Mutating a nanobody against a bacterial coiled-coil protein

The target was a coiled coil domain-containing protein from Thermodesulfobacteriota, with this sequence: MTDKPGKLDATKASIEQLRDEIKLKAHLGKAEAVEELERLEKKWDSFLKQCKPVAEEAGKTAGNAGAALGLVADEIKAGYERIRKLF

The binder was a nanobody, a single antibody domain with three binding loops (CDR1 to CDR3), and it started as: QVQLVESGGGLVQPGGSLRLSCAASGFTFTKYLMNWVRQPPGKGLEWVSGIGRTGKTTHYADSVEGRFTIIRDNDKKMVYLQMTSLKTEDTAVYYCARYDDSKPQPDFEHEGQGTQVTVSS

Predicted complex (target, then binder):
Amino acid sequence: MTDKPGKLDATKASIEQLRDEIKLKAHLGKAEAVEELERLEKKWDSFLKQCKPVAEEAGKTAGNAGAALGLVADEIKAGYERIRKLF
Amino acid sequence: QVQLVESGGGLVQPGGSLRLSCAASGFTFTKYLMNWVRQPPGKGLEWVSGIGRTGKTTHYADSVEGRFTIIRDNDKKMVYLQMTSLKTEDTAVYYCARYDDSKPQPDFEHEGQGTQVTVSS
């Protein structure tokens, strides 16, 4: 229970760091790489909106939704890692 | 109202050092990546350095890497550029700029008047 919130928070922090690394170089990126970044940024924004109601929810519903959000966060992190290589 | 106020420029000899400061107000400072850009005489804006929201991630133009250090202080809402081993080609007006977090690629437009750095014998 306590490990799941900690792991999701750690993944979110890793994503924020990856986003900063990429955005600092974004002025150097080709149009195609910038377009890929834009798509992933929208997915990240949607993810954060999904996290807000789950953080306010308690009990088993929050646990199941948190596990699903963890899988989505991992996918998003992998996406930012791929995009970082394009810059 | 958003304000970015640059200071710390001056006249310095080649090989010298300066520390530029940027005081930010009117926005949530910790939500923005921050940058230094410069405008050499008669030329367009040139990106110099950037720093991530927490200060852990930095990036530099090739021409200044190893000589310049960007730092931010989120408590004081300040950005600094520590410049060492200054060269005549570093002569420019220096501006701090923020990235709009909602945009995939930043503008190099500046908000403040900038601070003049002149490197000359």

The site lay on a helical stretch of the target from E16 to E41. It mixed acidic residues (E16, D20, E21, E38, E41), basic ones (R19, K23, K25), the polar Q17 and H27, and the nonpolar L24, A26, L28, V34 and L37. Numbering here is sequential along each chain and follows no antibody scheme.

Every structure and binding outcome described here was computed, not measured. Each mutant was made from the best design so far, called the baseline, and compared with it. All mutations were in the binder.

Predicted binding with G50V, at the base of CDR2, worsened. Valine put a branched side chain where glycine had none. Neither the starting design nor this mutant could be placed reliably on the target, so no contacts could explain the drop.

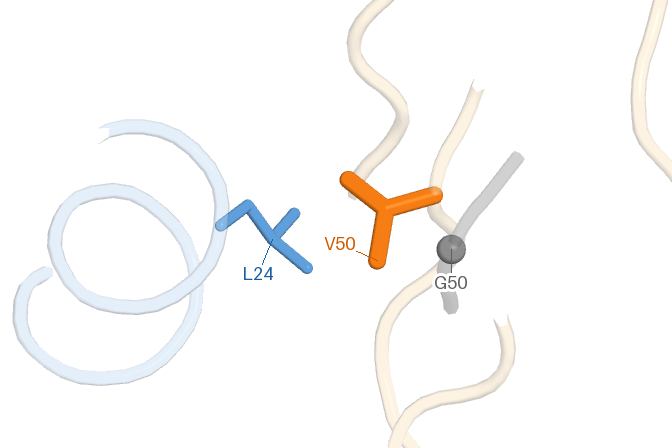
G50V is shown with target L24, with the old side chain in gray, the new one in orange and target residues in blue. Dashes in these pictures mark polar contacts in a single prediction; the text goes by what most predictions agree on, which may be fewer bonds.

The binder bearing G52N, in CDR2, underperformed the baseline in the prediction. Its position on the target was also uncertain. Glycine allows tight turns and close packing, and asparagine may have disturbed either.

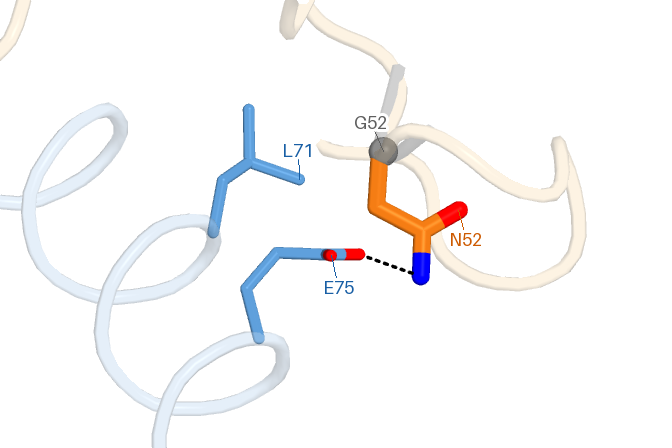
G52N is shown with target L71 and E75, the old binder overlaid on the new pose.

Together, L33K in CDR1, R53Y in CDR2 and D101W in CDR3 rendered the modelled binder less sticky toward the target. Charge changed in all three loops, and without a dependable complex the loss could not be traced to any one of them.

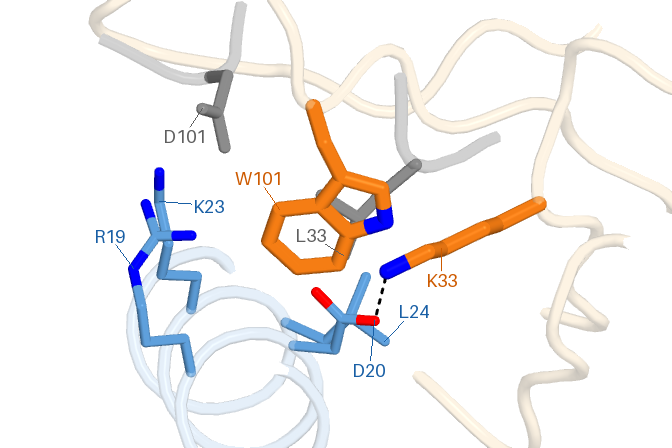
D101W and L33K are shown with target R19, D20, K23 and L24.

For L33R alone, computed binding deteriorated relative to the baseline. Like lysine before it, arginine replaced a nonpolar side chain with a positive one. This hinted that leucine suited the position better, though there were no trustworthy contacts to check.

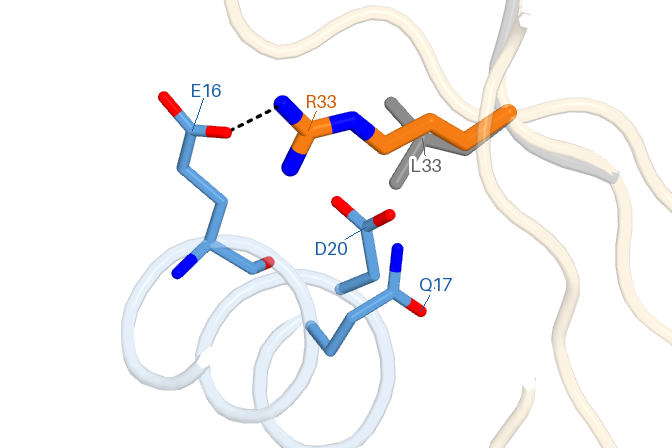
L33R is shown with target E16, Q17 and D20, the old binder overlaid on the new pose.

Binding with Y99F, D101E and F108L, all in CDR3, was predicted to worsen. These mutations removed a hydroxyl, lengthened an acid and traded a ring for a smaller branched group. The docking remained unsettled and offered no explanation.

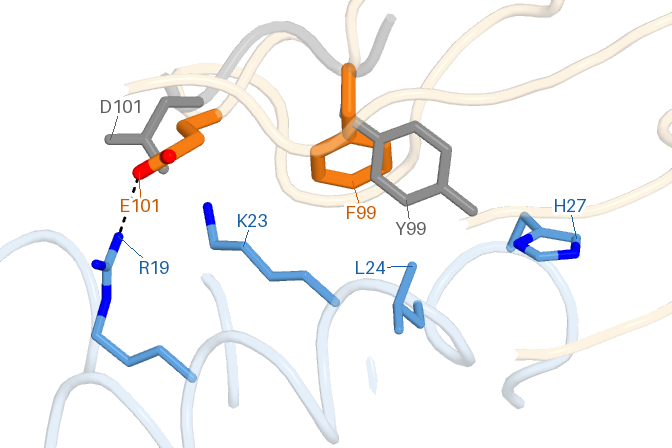
D101E and Y99F are shown with target R19, K23, L24 and H27.

The binder bearing F108Y was predicted to perform about like the baseline. Keeping the ring and adding a hydroxyl seemed tolerable, but the complex stayed ill-defined and the mutation was not kept.

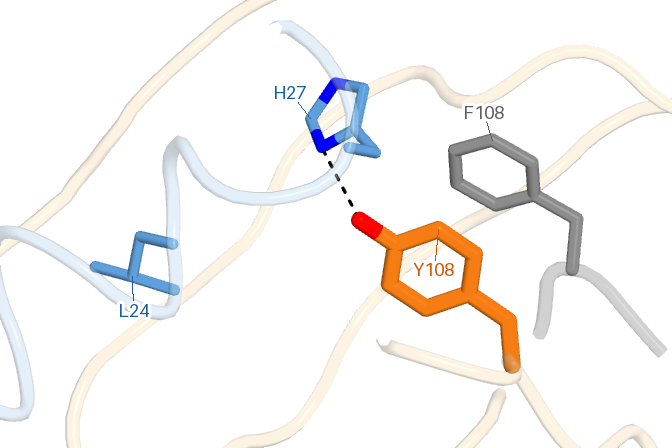
F108Y is shown with target L24 and H27.

G50A made the binder less sticky toward the target in the model. Contacts were again unreliable, but a penalty for a single methyl group suggested that position 50 had little spare room or needed glycine's flexibility.

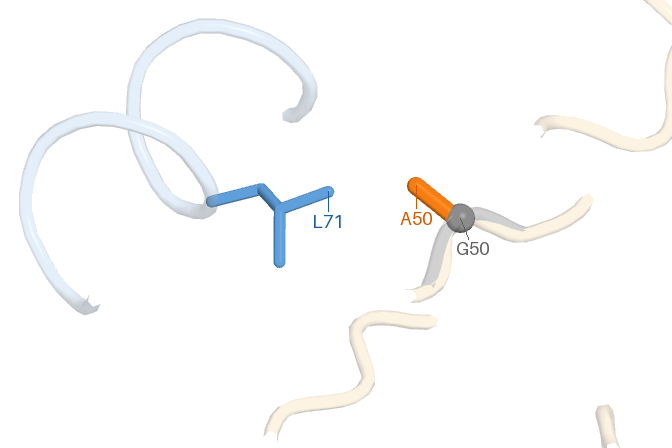
G50A is shown with target L71, the old binder overlaid on the new pose.

For the mutant combining N35M, just after CDR1, with R53S in CDR2 and P104G in CDR3, predicted binding deteriorated. It lost an amide, a positive charge and a backbone restraint at once, and no settled structure showed which mattered.

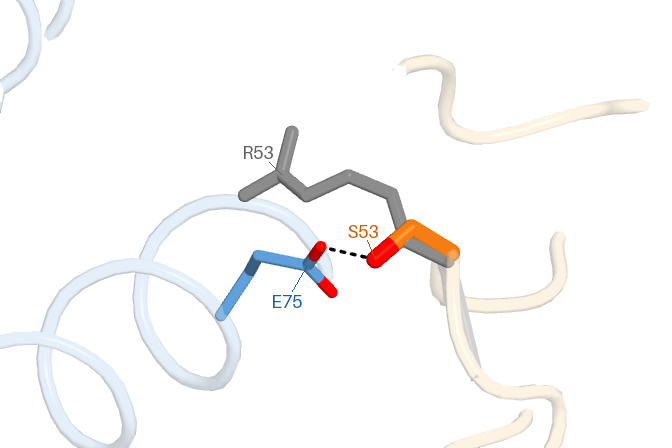
R53S is shown with target E75, the old binder overlaid on the new pose.

Computed binding with P106L, in CDR3, worsened. Proline's ring restricts the backbone, so leucine may have loosened the loop, although the uncertain placement left this a guess.

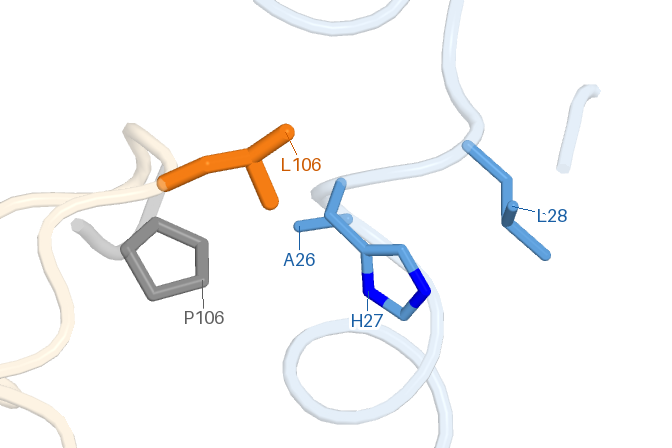
P106L is shown with target A26, H27 and L28.

The binder bearing G50L fell short of the baseline in predicted binding. It too lacked a clear binding arrangement, but leucine joined valine and alanine in suggesting that a side chain was unwelcome here. The starting design remained the baseline.

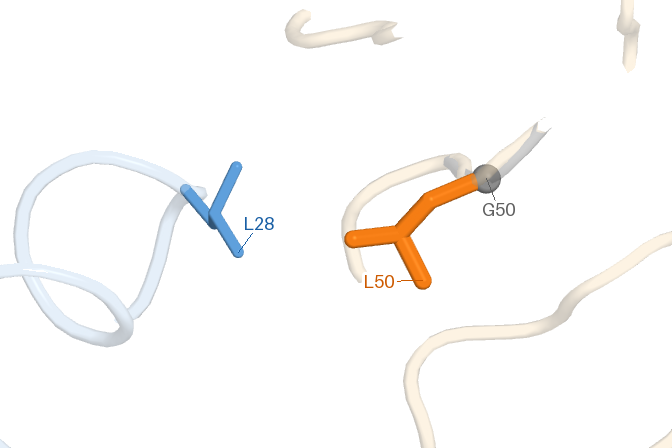
G50L is shown with target L28, the old binder overlaid on the new pose.

D101P, in CDR3, rendered the modelled binder far stickier toward the target, and this mutant became the baseline. With aspartate there had been no reliable complex; now the backbone of P101 formed hydrogen bonds to target R19 and K23. An acid might seem the natural partner for those basic residues, but these bonds used the main chain. Proline probably held the loop in a shape that presented its carbonyl oxygen to them.

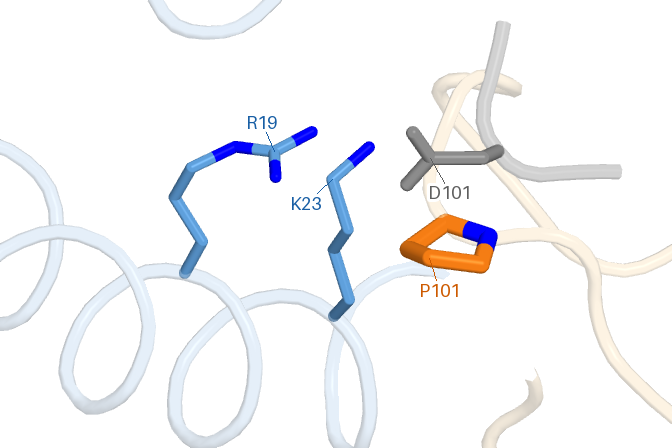
D101P is shown with target R19 and K23.

For R53N and T57Y in CDR2, with P104R in CDR3, predicted binding deteriorated sharply. In the baseline, binder R53 formed salt bridges with target E16 and D20, made backbone-mediated hydrogen bonds with both and rested against D20, despite the like charge of target R19 nearby. Binder T57 hydrogen-bonded to target Q17 and lay against E21 and L24, while binder P104 touched target E38.

The mutant no longer docked convincingly. Asparagine could not supply salt bridges, and tyrosine or arginine may have been too bulky, but their separate effects were unknown.

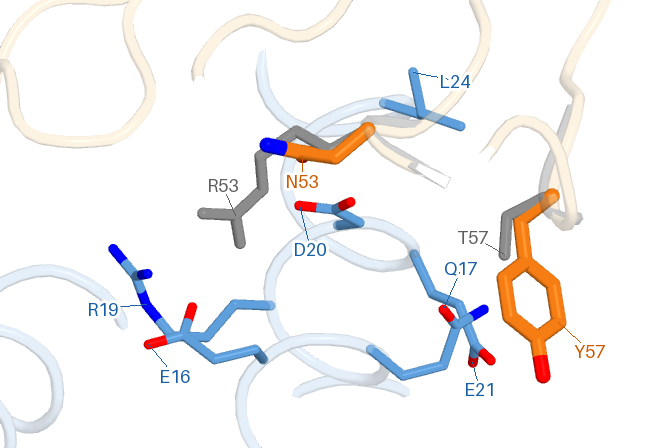
T57Y and R53N are shown with target E16, Q17, R19, D20, E21 and L24, the mutant overlaid on the earlier design's pose.

Predicted binding with P104V improved, and the mutation was carried forward. Proline had met only target E38, whereas valine packed against both L37 and E38. Its branched nonpolar side chain suited the target leucine, and the gain apparently outweighed a lost contact between binder L33 and target K23.

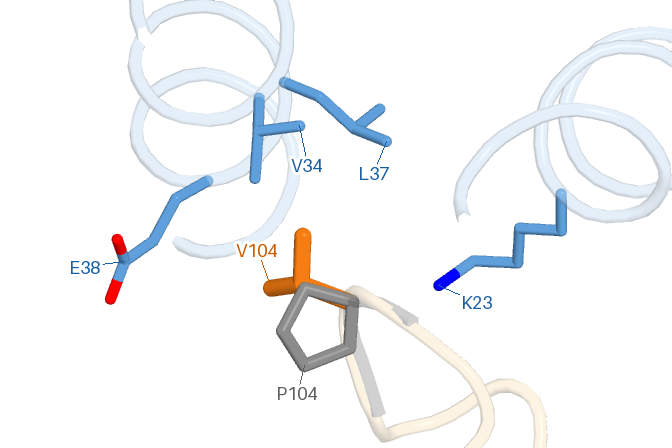
P104V is shown with target K23, V34, L37 and E38.

The binder bearing T54L in CDR2, H59T just beyond that loop and S102R in CDR3 outperformed the baseline in the prediction, and all three were kept. Position 54 still only grazed target Q17 and D20, position 59 still sat against target L24 and K25, and position 102 made no lasting contact before or after. The contacts therefore did not explain the gain, and no single mutation could take the credit.

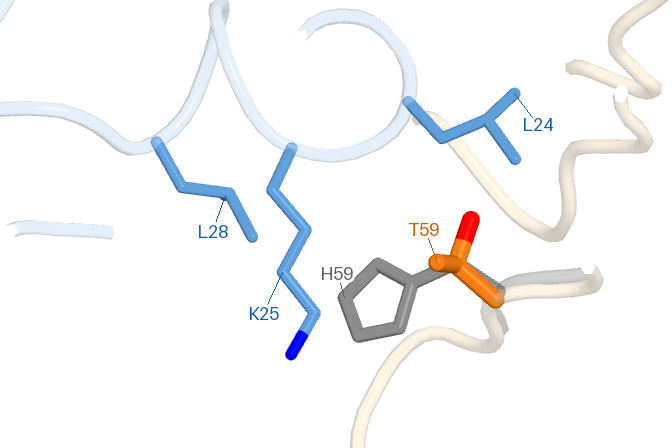
H59T is shown with target L24, K25 and L28.

Q105Y, in CDR3, left the modelled binder less sticky toward the target. Both side chains packed against target A26 and V34, but only glutamine also hydrogen-bonded to the backbone of A26. Losing that bond was the likely cost, since a rigid ring cannot place a polar group where a flexible amide can.

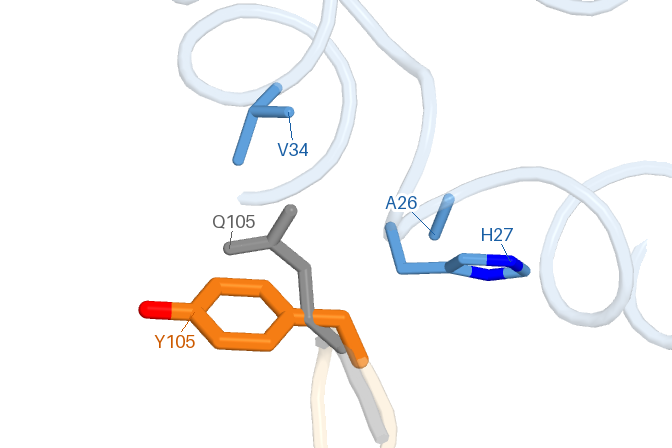
Q105Y is shown with target A26, H27 and V34.

For P101D, R102S and Q105F, all in CDR3, computed binding fell far below the baseline, and the complex became uncertain. Binder P101 had bonded to target R19 and K23 and pressed against K23, binder Q105 had engaged target A26 and V34, and binder R102 had lacked a steady partner. The earlier single mutants suggested that removing the proline and the glutamine both hurt, though this combination could not apportion the loss.

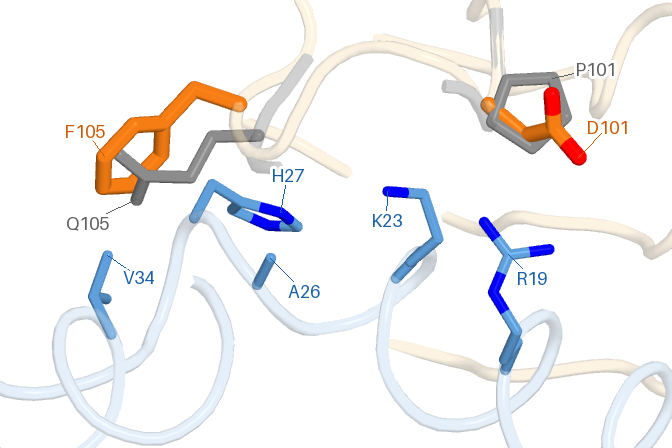
P101D and Q105F are shown with target R19, K23, A26, H27 and V34.

Binding with G50M was predicted to worsen greatly. Glycine had just brushed target L24, and with methionine the binder lost its defined placement. A side chain here may have crowded that leucine or the binder's own neighbouring residues, which would also fit the results for alanine, valine and leucine.

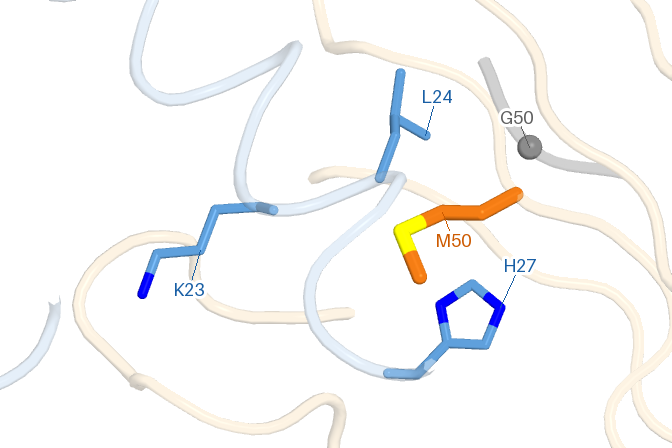
G50M is shown with target K23, L24 and H27.

The binder bearing L33N in CDR1, with P101E and V104H in CDR3, underperformed the baseline by a wide predicted margin. Binder L33 had lain against target D20 and L24, P101 had bonded to target R19 and K23, and V104 had covered target L37 and E38. No reliable interface survived. More polar side chains plausibly cost both packing and loop stiffness, but none of these mutations was tested alone.

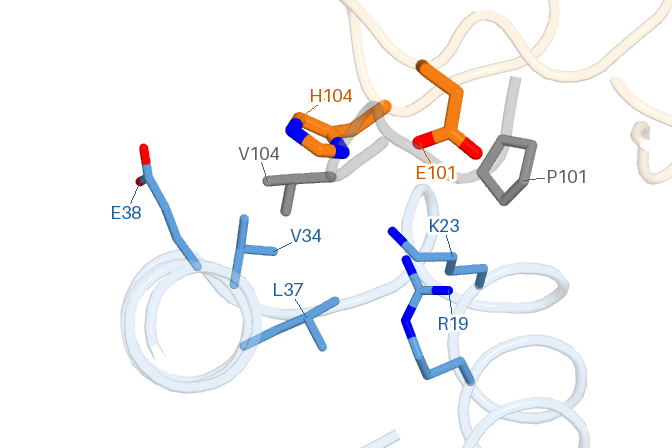
V104H and P101E are shown with target R19, K23, V34, L37 and E38, the mutant overlaid on the earlier design's pose.

The best design overall carried T54L, H59T, D101P, S102R and P104V. It had a confidently modelled interface and was predicted to bind far better than the start. Its sequence was: QVQLVESGGGLVQPGGSLRLSCAASGFTFTKYLMNWVRQPPGKGLEWVSGIGRLGKTTTYADSVEGRFTIIRDNDKKMVYLQMTSLKTEDTAVYYCARYDPRKVQPDFEHEGQGTQVTVSS

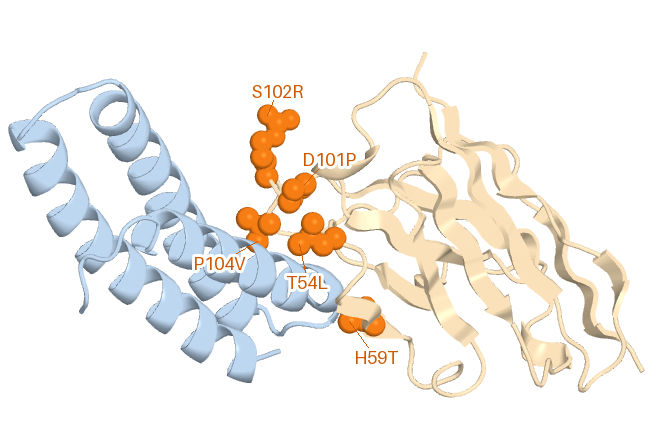
The whole final complex is shown with the target in pale blue, the binder in pale orange and the side chains that differ from the start as orange spheres.

Against this target, the predictions favored above all a proline at binder position 101, with its backbone bonded to target R19 and K23. They also favored nonpolar valine at 104 against target L37 and E38, and glutamine at 105 to reach the backbone of target A26. Binder Y99 and the backbone of K103 added contacts with target K23, while the rings of binder W47, P106 and F108 gathered around target H27.

Elsewhere, the favored binder set a positive R53 against target E16 and D20, a small polar T57 against target Q17, and L33, T57 and T59 around target L24. Support for these choices came mostly from contacts and combined mutants, so it was less direct. The predictions argued against adding a side chain at binder G50 or G52, putting a positive charge at 33, placing an aromatic ring at 105, or giving up the prolines at 101 and 106.